A binder for a site that mixes aromatic rings, charged side chains and exposed backbone has to bury nonpolar surface while repaying polar groups for the water they lose. Here a nanobody faced that problem on a 5-oxoprolinase subunit B family protein from Actinomycetes. All structures and outcomes below are computed predictions, and none was measured experimentally.

Target sequence: MTFAPGAGGVVRRLIGETLAGLDGDGAGAARAAGALVTIPVRYDGPDLAEVARRSGLTAAEVVSRHCAPTYVAEFIGFAPGFAYLGGLDPALRLPRLESPRTRVPAGAVGIAGDYTAVYPRPSPGGWLLLGTTTMTLFDLAEDPPTPLRAGARVRFEAIG

Starting nanobody: EVQLVESGGGLVQAGGSLRLSCAASGFTSSNGVSTWYRQAPGKEREWVAAITPIGSISYADSVKGRFTISRDNSKNTVYLQMNSLKPEDTAVYYCNVLEMEGDDIREKYWGQGTQVTVSS

Structure prediction before any mutation:
Amino acid sequence: MTFAPGAGGVVRRLIGETLAGLDGDGAGAARAAGALVTIPVRYDGPDLAEVARRSGLTAAEVVSRHCAPTYVAEFIGFAPGFAYLGGLDPALRLPRLESPRTRVPAGAVGIAGDYTAVYPRPSPGGWLLLGTTTMTLFDLAEDPPTPLRAGARVRFEAIG
Amino acid sequence: EVQLVESGGGLVQAGGSLRLSCAASGFTSSNGVSTWYRQAPGKEREWVAAITPIGSISYADSVKGRFTISRDNSKNTVYLQMNSLKPEDTAVYYCNVLEMEGDDIREKYWGQGTQVTVSS
């Protein structure tokens, strides 16, 4: 566990559901900075089957292991709103694509090395794509412009 | 030769302070994301703080307001100033530097760790 609570008073942390299923770290209480962000994901990514093959897991096991941890946004890099989420299950720690895609869509949920992340906007990218979310991860009209600020606690929830 | 070396750990009473150093040689640490992690006996490694090349700083909630990450580029060194120490801060502290290229982590460097022990 590489976690300690971060600040997270963002209204956009999704309608109180970021506190649903809260673990024992504060039992539903909004800590000064540590609210949980839950990201709904459809695990329909183009690399899900390949990740399963390379890790020796079924696709369902990949999804389960990706959803199980509470991740920490360790830093923002590459692009605004692109938070590098630490805590990835060791079985899922695979290298990125050798030849990156020319366009990864906004909301793509990926893994690479020790990290998972959500692409906040369309961009080139080489991460292995597990799924997609419709949650908005970066919006300059908001304050703060991302629910995934550094220090944020994050979980993924499989939908559909 | 590429190295990260932590120093500055030790035994301190609760409420005390320590300053950890992470000195890099063989590469420029300010070109990467520098991170402090800690690991207590029998527990998993825990993220503590990070500083990016552009100077953005982040802290775990458990240390925010008590710990300060900083760097001195002339000495190629990252620091962790730890104030108001508590027994639960007892751990081996590790520094890590990630060199980035686009969305990719091109290189990853780890130190060997320095022990911090906080007595009550």

Numbering runs sequentially along each chain, without an antibody scheme. Initially, the binder's Val33 in CDR1 and Leu98 and Met100 in CDR3 gathered around the target's Phe75. Its framework residues Tyr37 and Trp47 met the target's Glu74, while acidic CDR3 side chains paired with the target's Arg96.

In simulations of the complex, the M100L variant was predicted to bind more favorably than the starting sequence. Leucine kept methionine's contacts with the target's Phe75 and Tyr84, and the pose shifted, bringing the binder's Asp103 against the target's Gly125. A branched, less flexible side chain may have filled this aromatic patch at a lower entropic cost. The variant became the parent sequence.

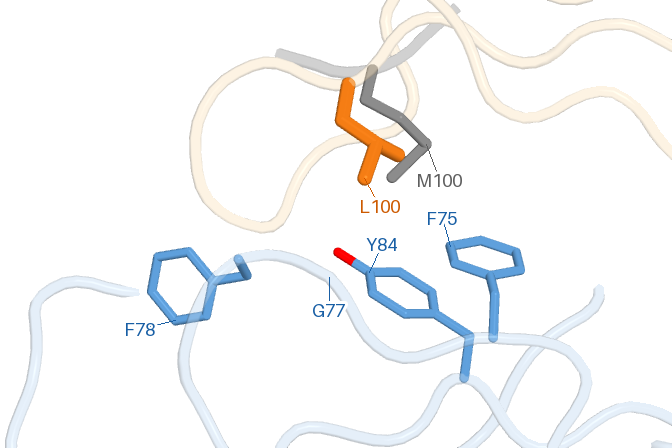
M100L beside the target's Phe75, Phe78 and Tyr84, with the old side chain gray, the new one orange and target residues blue. Each close-up shows one of several predicted models, with close polar atoms joined by dashes; the text follows the consensus of the predictions, so the two can differ.

For the I105P/E107K variant, the modelled interface bound better. In CDR3, Ile105 had rested on the target's Tyr84 and Tyr115; proline instead met Ala112 and Trp127 and formed a backbone hydrogen bond to Arg96. The binder shifted, its Leu100 reaching the target's Phe78 and its Thr52 reaching Phe75. Proline may have stiffened the loop usefully. Position 107 made no steady contact before or after, but the mutations were not separated, and both were carried forward.

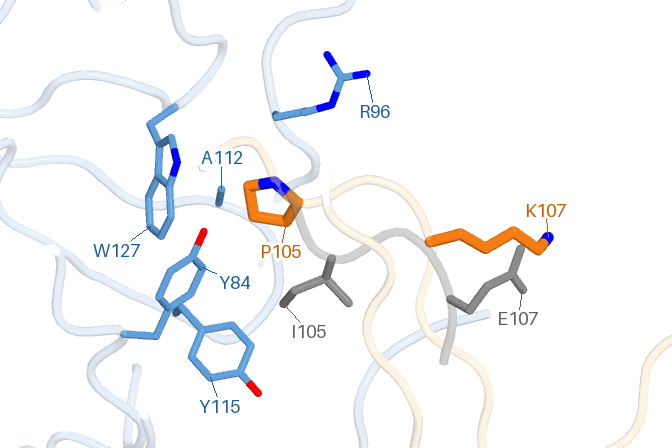
I105P/E107K with the target's Tyr84, Arg96, Ala112, Tyr115 and Trp127.

K107D/K108Q rendered the binder far less potent in the predictions, and the parent sequence was retained. No reliable pose emerged. The binder's Lys108 had formed a salt bridge with the target's Asp114, so losing it while placing an acid next door may have made the approach unfavorable.

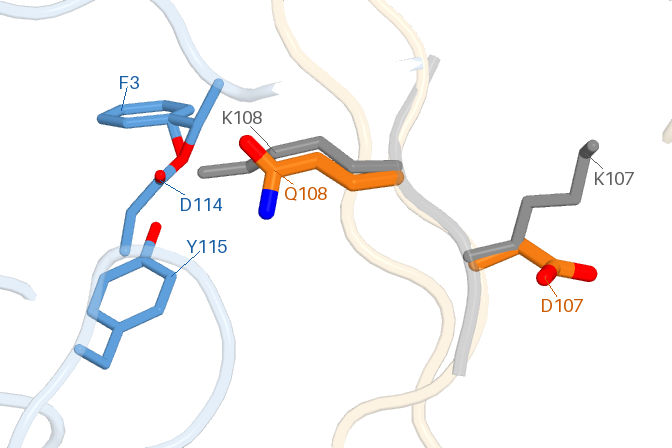
K107D/K108Q laid onto the parent's pose, near the target's Asp114 and Tyr115.

Upon D103F, the complex was predicted to form less readily, and the mutation was dropped. The binder's Asp103 had hydrogen-bonded to the target's Tyr84 and to the backbone of Phe78 and Ala79. Phenylalanine lay against Phe78, Ala79, Phe82 and Ser123 in a shifted pose, but could bond only through its own main chain. The added nonpolar surface apparently did not compensate.

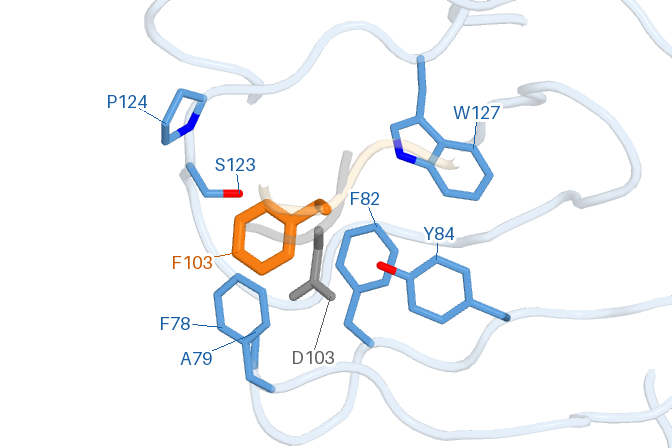
D103F among the target's Phe78, Ala79, Phe82, Tyr84 and Trp127.

Carrying K108S, the binder was expected to bind about as before, and the parent sequence stood. Serine only grazed the target's Asp114, and the pose shifted. The salt bridge therefore seemed dispensable, as exposed ion pairs often are, and its loss alone was unlikely to explain the K107D/K108Q result.

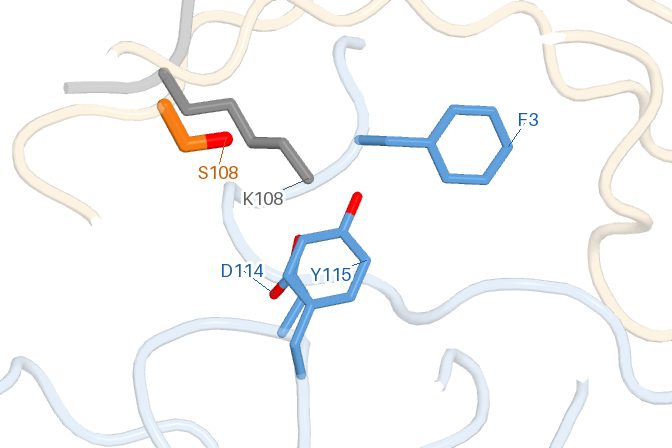
K108S near the target's Phe3, Asp114 and Tyr115.

In silico, the predicted affinity of the S58D/L98R variant fell far below that of the parent sequence, which was kept. Ser58 in CDR2 had hydrogen-bonded to the backbone of the target's Glu74, and Leu98 had nestled against Tyr84 and Tyr115. The binder adopted a different pose, with Asp58 skimming the target's Arg12 and Arg98 on Phe75. Either new charge could have disrupted the original fit.

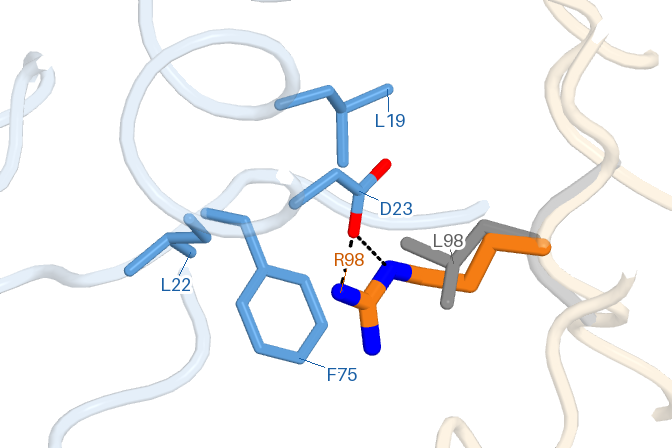
L98R, with the parent laid onto the new pose, near the target's Leu19, Leu22, Asp23 and Phe75.

In simulations, the T52E/S58E variant was predicted to bind much less favorably and was set aside. No dependable pose was found. These CDR2 mutations replaced a threonine touching the target's Phe75 and the serine bonded to Glu74. Long acidic side chains plausibly suited neither the ring nor the neighboring carboxylate.

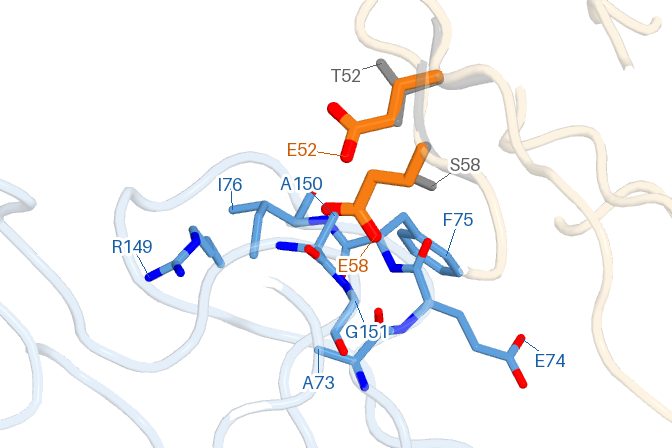
T52E/S58E laid onto the parent's pose, beside the target's Glu74, Phe75 and Ala150.

For the L98F/L100Y variant, predicted binding was far worse, leaving the parent sequence in place. The binder's leucines had fitted among the target's Phe78, Tyr84 and Tyr115. Rigid rings may have been too bulky there, although without a credible pose this remained conjecture.

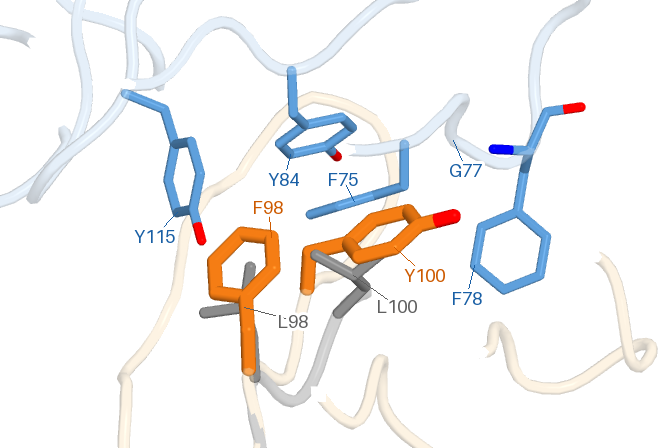
L98F/L100Y laid onto the parent's pose, among the target's Phe75, Phe78, Tyr84 and Tyr115.

N96K/D104E made the binder much less potent in the model and was not adopted. Where the binder's Asn96 had lacked a steady partner, lysine paired with the target's Asp114 and hydrogen-bonded to Tyr115. Glu104 gained a salt bridge to the target's Arg96 but gave up the contact Asp104 had made with Gly125. As the pose shifted, the binder's Leu100 left Phe78 and its Asp103 lost a hydrogen bond to that residue's backbone. The new ion pairs seemed to come at the expense of close fit.

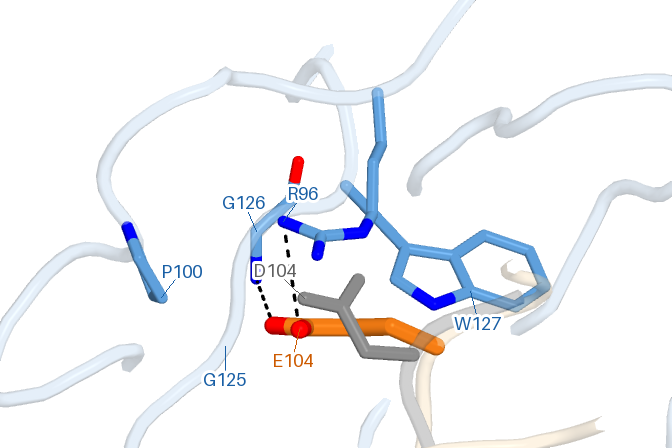
D104E, with the parent laid onto the new pose, near the target's Arg96, Gly125, Gly126 and Trp127.

Upon G32R, the modelled complex formed about as readily, and the parent sequence was unchanged. Neither residue at this CDR1 position engaged the target steadily, which probably explains the tolerance. The binder's Leu100 lost touch with the target's Phe78 at no evident cost.

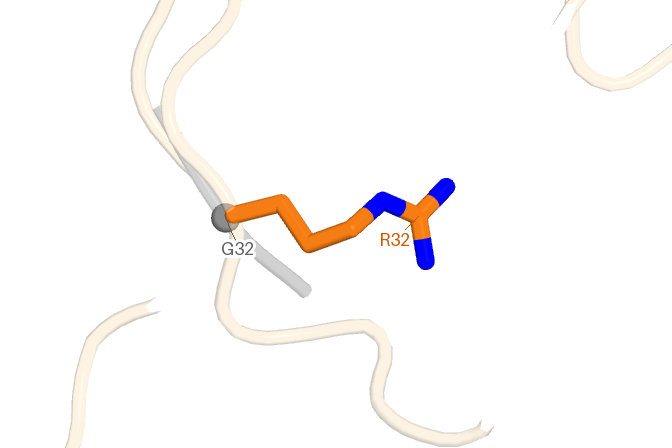
G32R, with no target residue close enough to be drawn.

With D103R/D104N, the binder was predicted to bind less readily, and neither mutation was kept. Arg103 hydrogen-bonded to the target's Ser123 but lost aspartate's bonds to Phe78 and Ala79. Asn104 bonded to Trp127 instead of the Gly126 backbone, and the pose shifted. Removing both acids and adding a cation near the target's Arg96 may have been electrostatically costly.

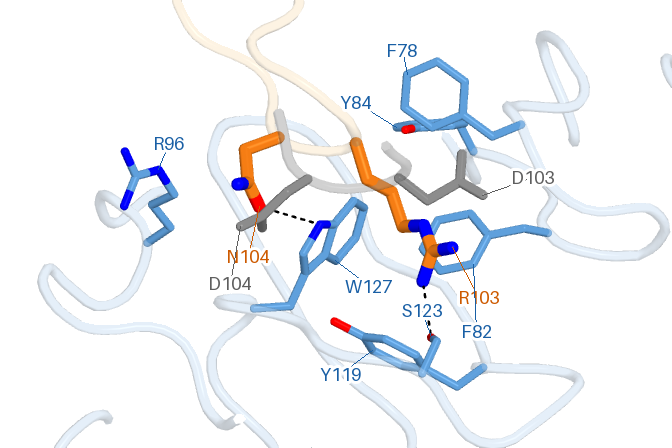
D103R/D104N with the target's Phe82, Tyr84, Arg96, Ser123 and Trp127.

The computed affinity of the D103F/K108T variant declined sharply, and it was discarded. Phe103 again lacked aspartate's side-chain hydrogen bonds, and Thr108 abandoned the target's Asp114. In the shifted pose, the binder's Thr52 left the target's Phe75 and its Asp104 left Gly125. These losses only partly explained why the drop exceeded that of D103F alone.

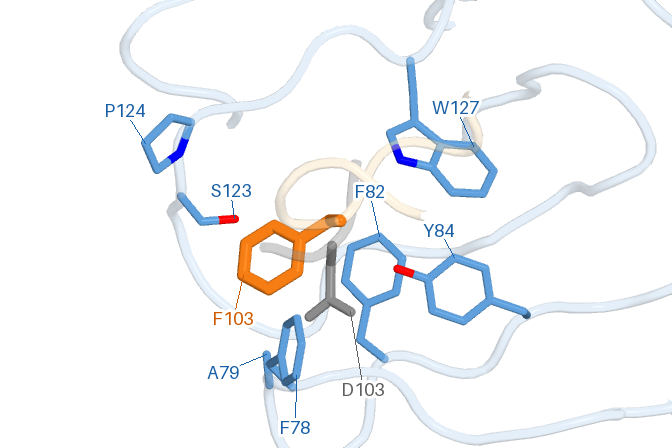
D103F near the target's Phe78, Ala79, Phe82 and Trp127.

In simulations, the V33F/L100E variant was expected to bind far less favorably than the parent sequence, which remained. Phe33 extended valine's contact with the target's Phe75 to Ile76, and Glu100 hydrogen-bonded to Tyr84 and the Phe78 backbone. However, the binder shifted, breaking the hydrogen bonds from its Tyr37 to the target's Tyr115 and from its Ser58 to Glu74. Either the added bulk or a carboxylate buried in leucine's place could have been responsible.

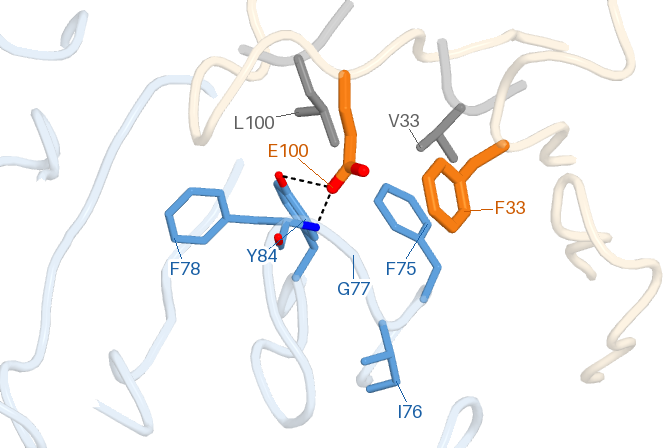
V33F/L100E with the target's Phe75, Ile76, Phe78 and Tyr84.

For the D103N/K108S variant, the interface was predicted to bind better, and it became the parent sequence. Asn103 lost aspartate's side-chain hydrogen bonds but touched the target's Phe82 and bonded through its backbone to Tyr84 and Trp127. Ser108 had no steady partner. Nearby, the binder's Glu101 paired with the target's Arg96, Asp104 bonded to Trp127, and Pro105 met Tyr84. Since K108S alone had been neutral, the gain probably arose from asparagine or the combination. An amide is cheaper to bury than a carboxylate, and the result suggested that phenylalanine and arginine had suffered from their size more than from lost bonds.

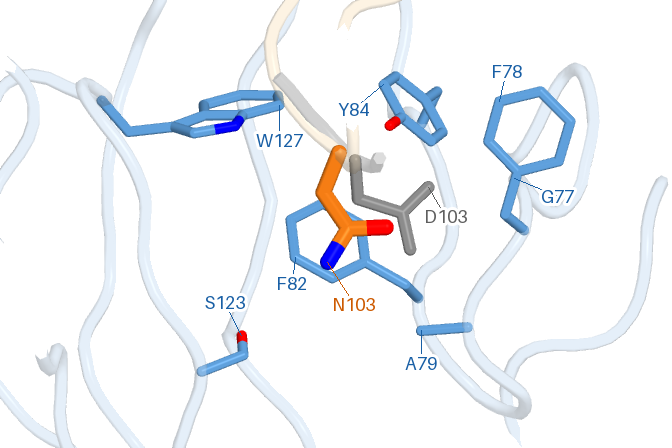
D103N among the target's Phe78, Phe82, Tyr84 and Trp127.

S58N/N103H rendered the binder less potent in the calculations and was not retained. Asn58 touched the target's Ala150 but lost serine's bond to the Glu74 backbone. His103 kept asparagine's contacts and added a hydrogen bond to Ser123, yet the pose shifted and the binder's Pro105 left the target's Tyr84. Either larger side chain might have been the cause.

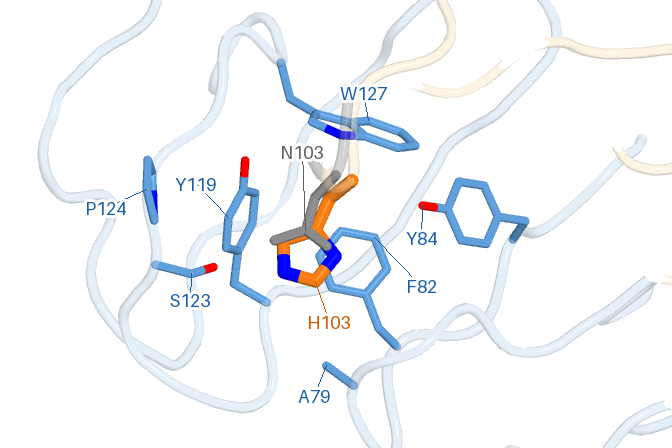
N103H near the target's Phe82, Tyr84, Ser123 and Trp127.

The best design overall carried M100L/D103N/I105P/E107K/K108S. It was predicted to bind far better than the starting nanobody, through a confidently modelled interface.

Final sequence: EVQLVESGGGLVQAGGSLRLSCAASGFTSSNGVSTWYRQAPGKEREWVAAITPIGSISYADSVKGRFTISRDNSKNTVYLQMNSLKPEDTAVYYCNVLELEGNDPRKSYWGQGTQVTVSS

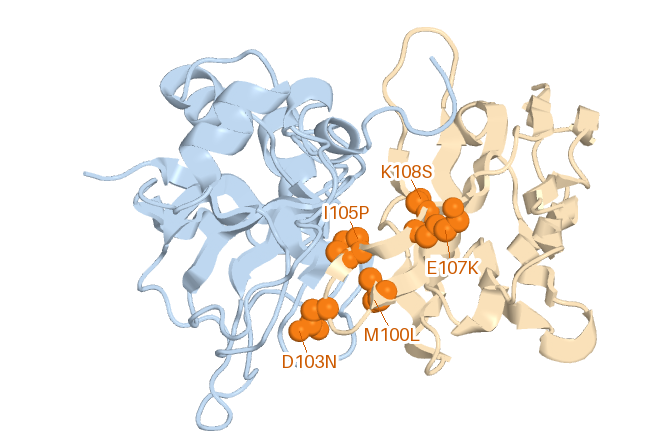
The final complex, with the target pale blue, the binder pale orange and the side chains that differ from the start as orange spheres.

The predictions favored a binder that met the target's aromatic surface with moderately sized aliphatic side chains: Val33 against Phe75, Leu98 against Tyr115, Leu100 against Phe78 and Tyr84, and Pro105 against Tyr84 and Trp127. Position 103 did best with a small, neutral, polar residue, its backbone bonded to the target's Tyr84 and Trp127, and flanked by the acids Glu101 and Asp104 facing the target's Arg96. The binder's Tyr37, Trp47 and Ser58 held the strand around the target's Glu74, and every variant that replaced Ser58 fared worse, though always alongside another mutation. Position 32 tolerated arginine and position 108 serine. The predictions argued against bulk at 103 and, from paired mutations only, against acids at 52 and 58, charges or rings at 98 and 100, and new salt bridges that displaced the loop.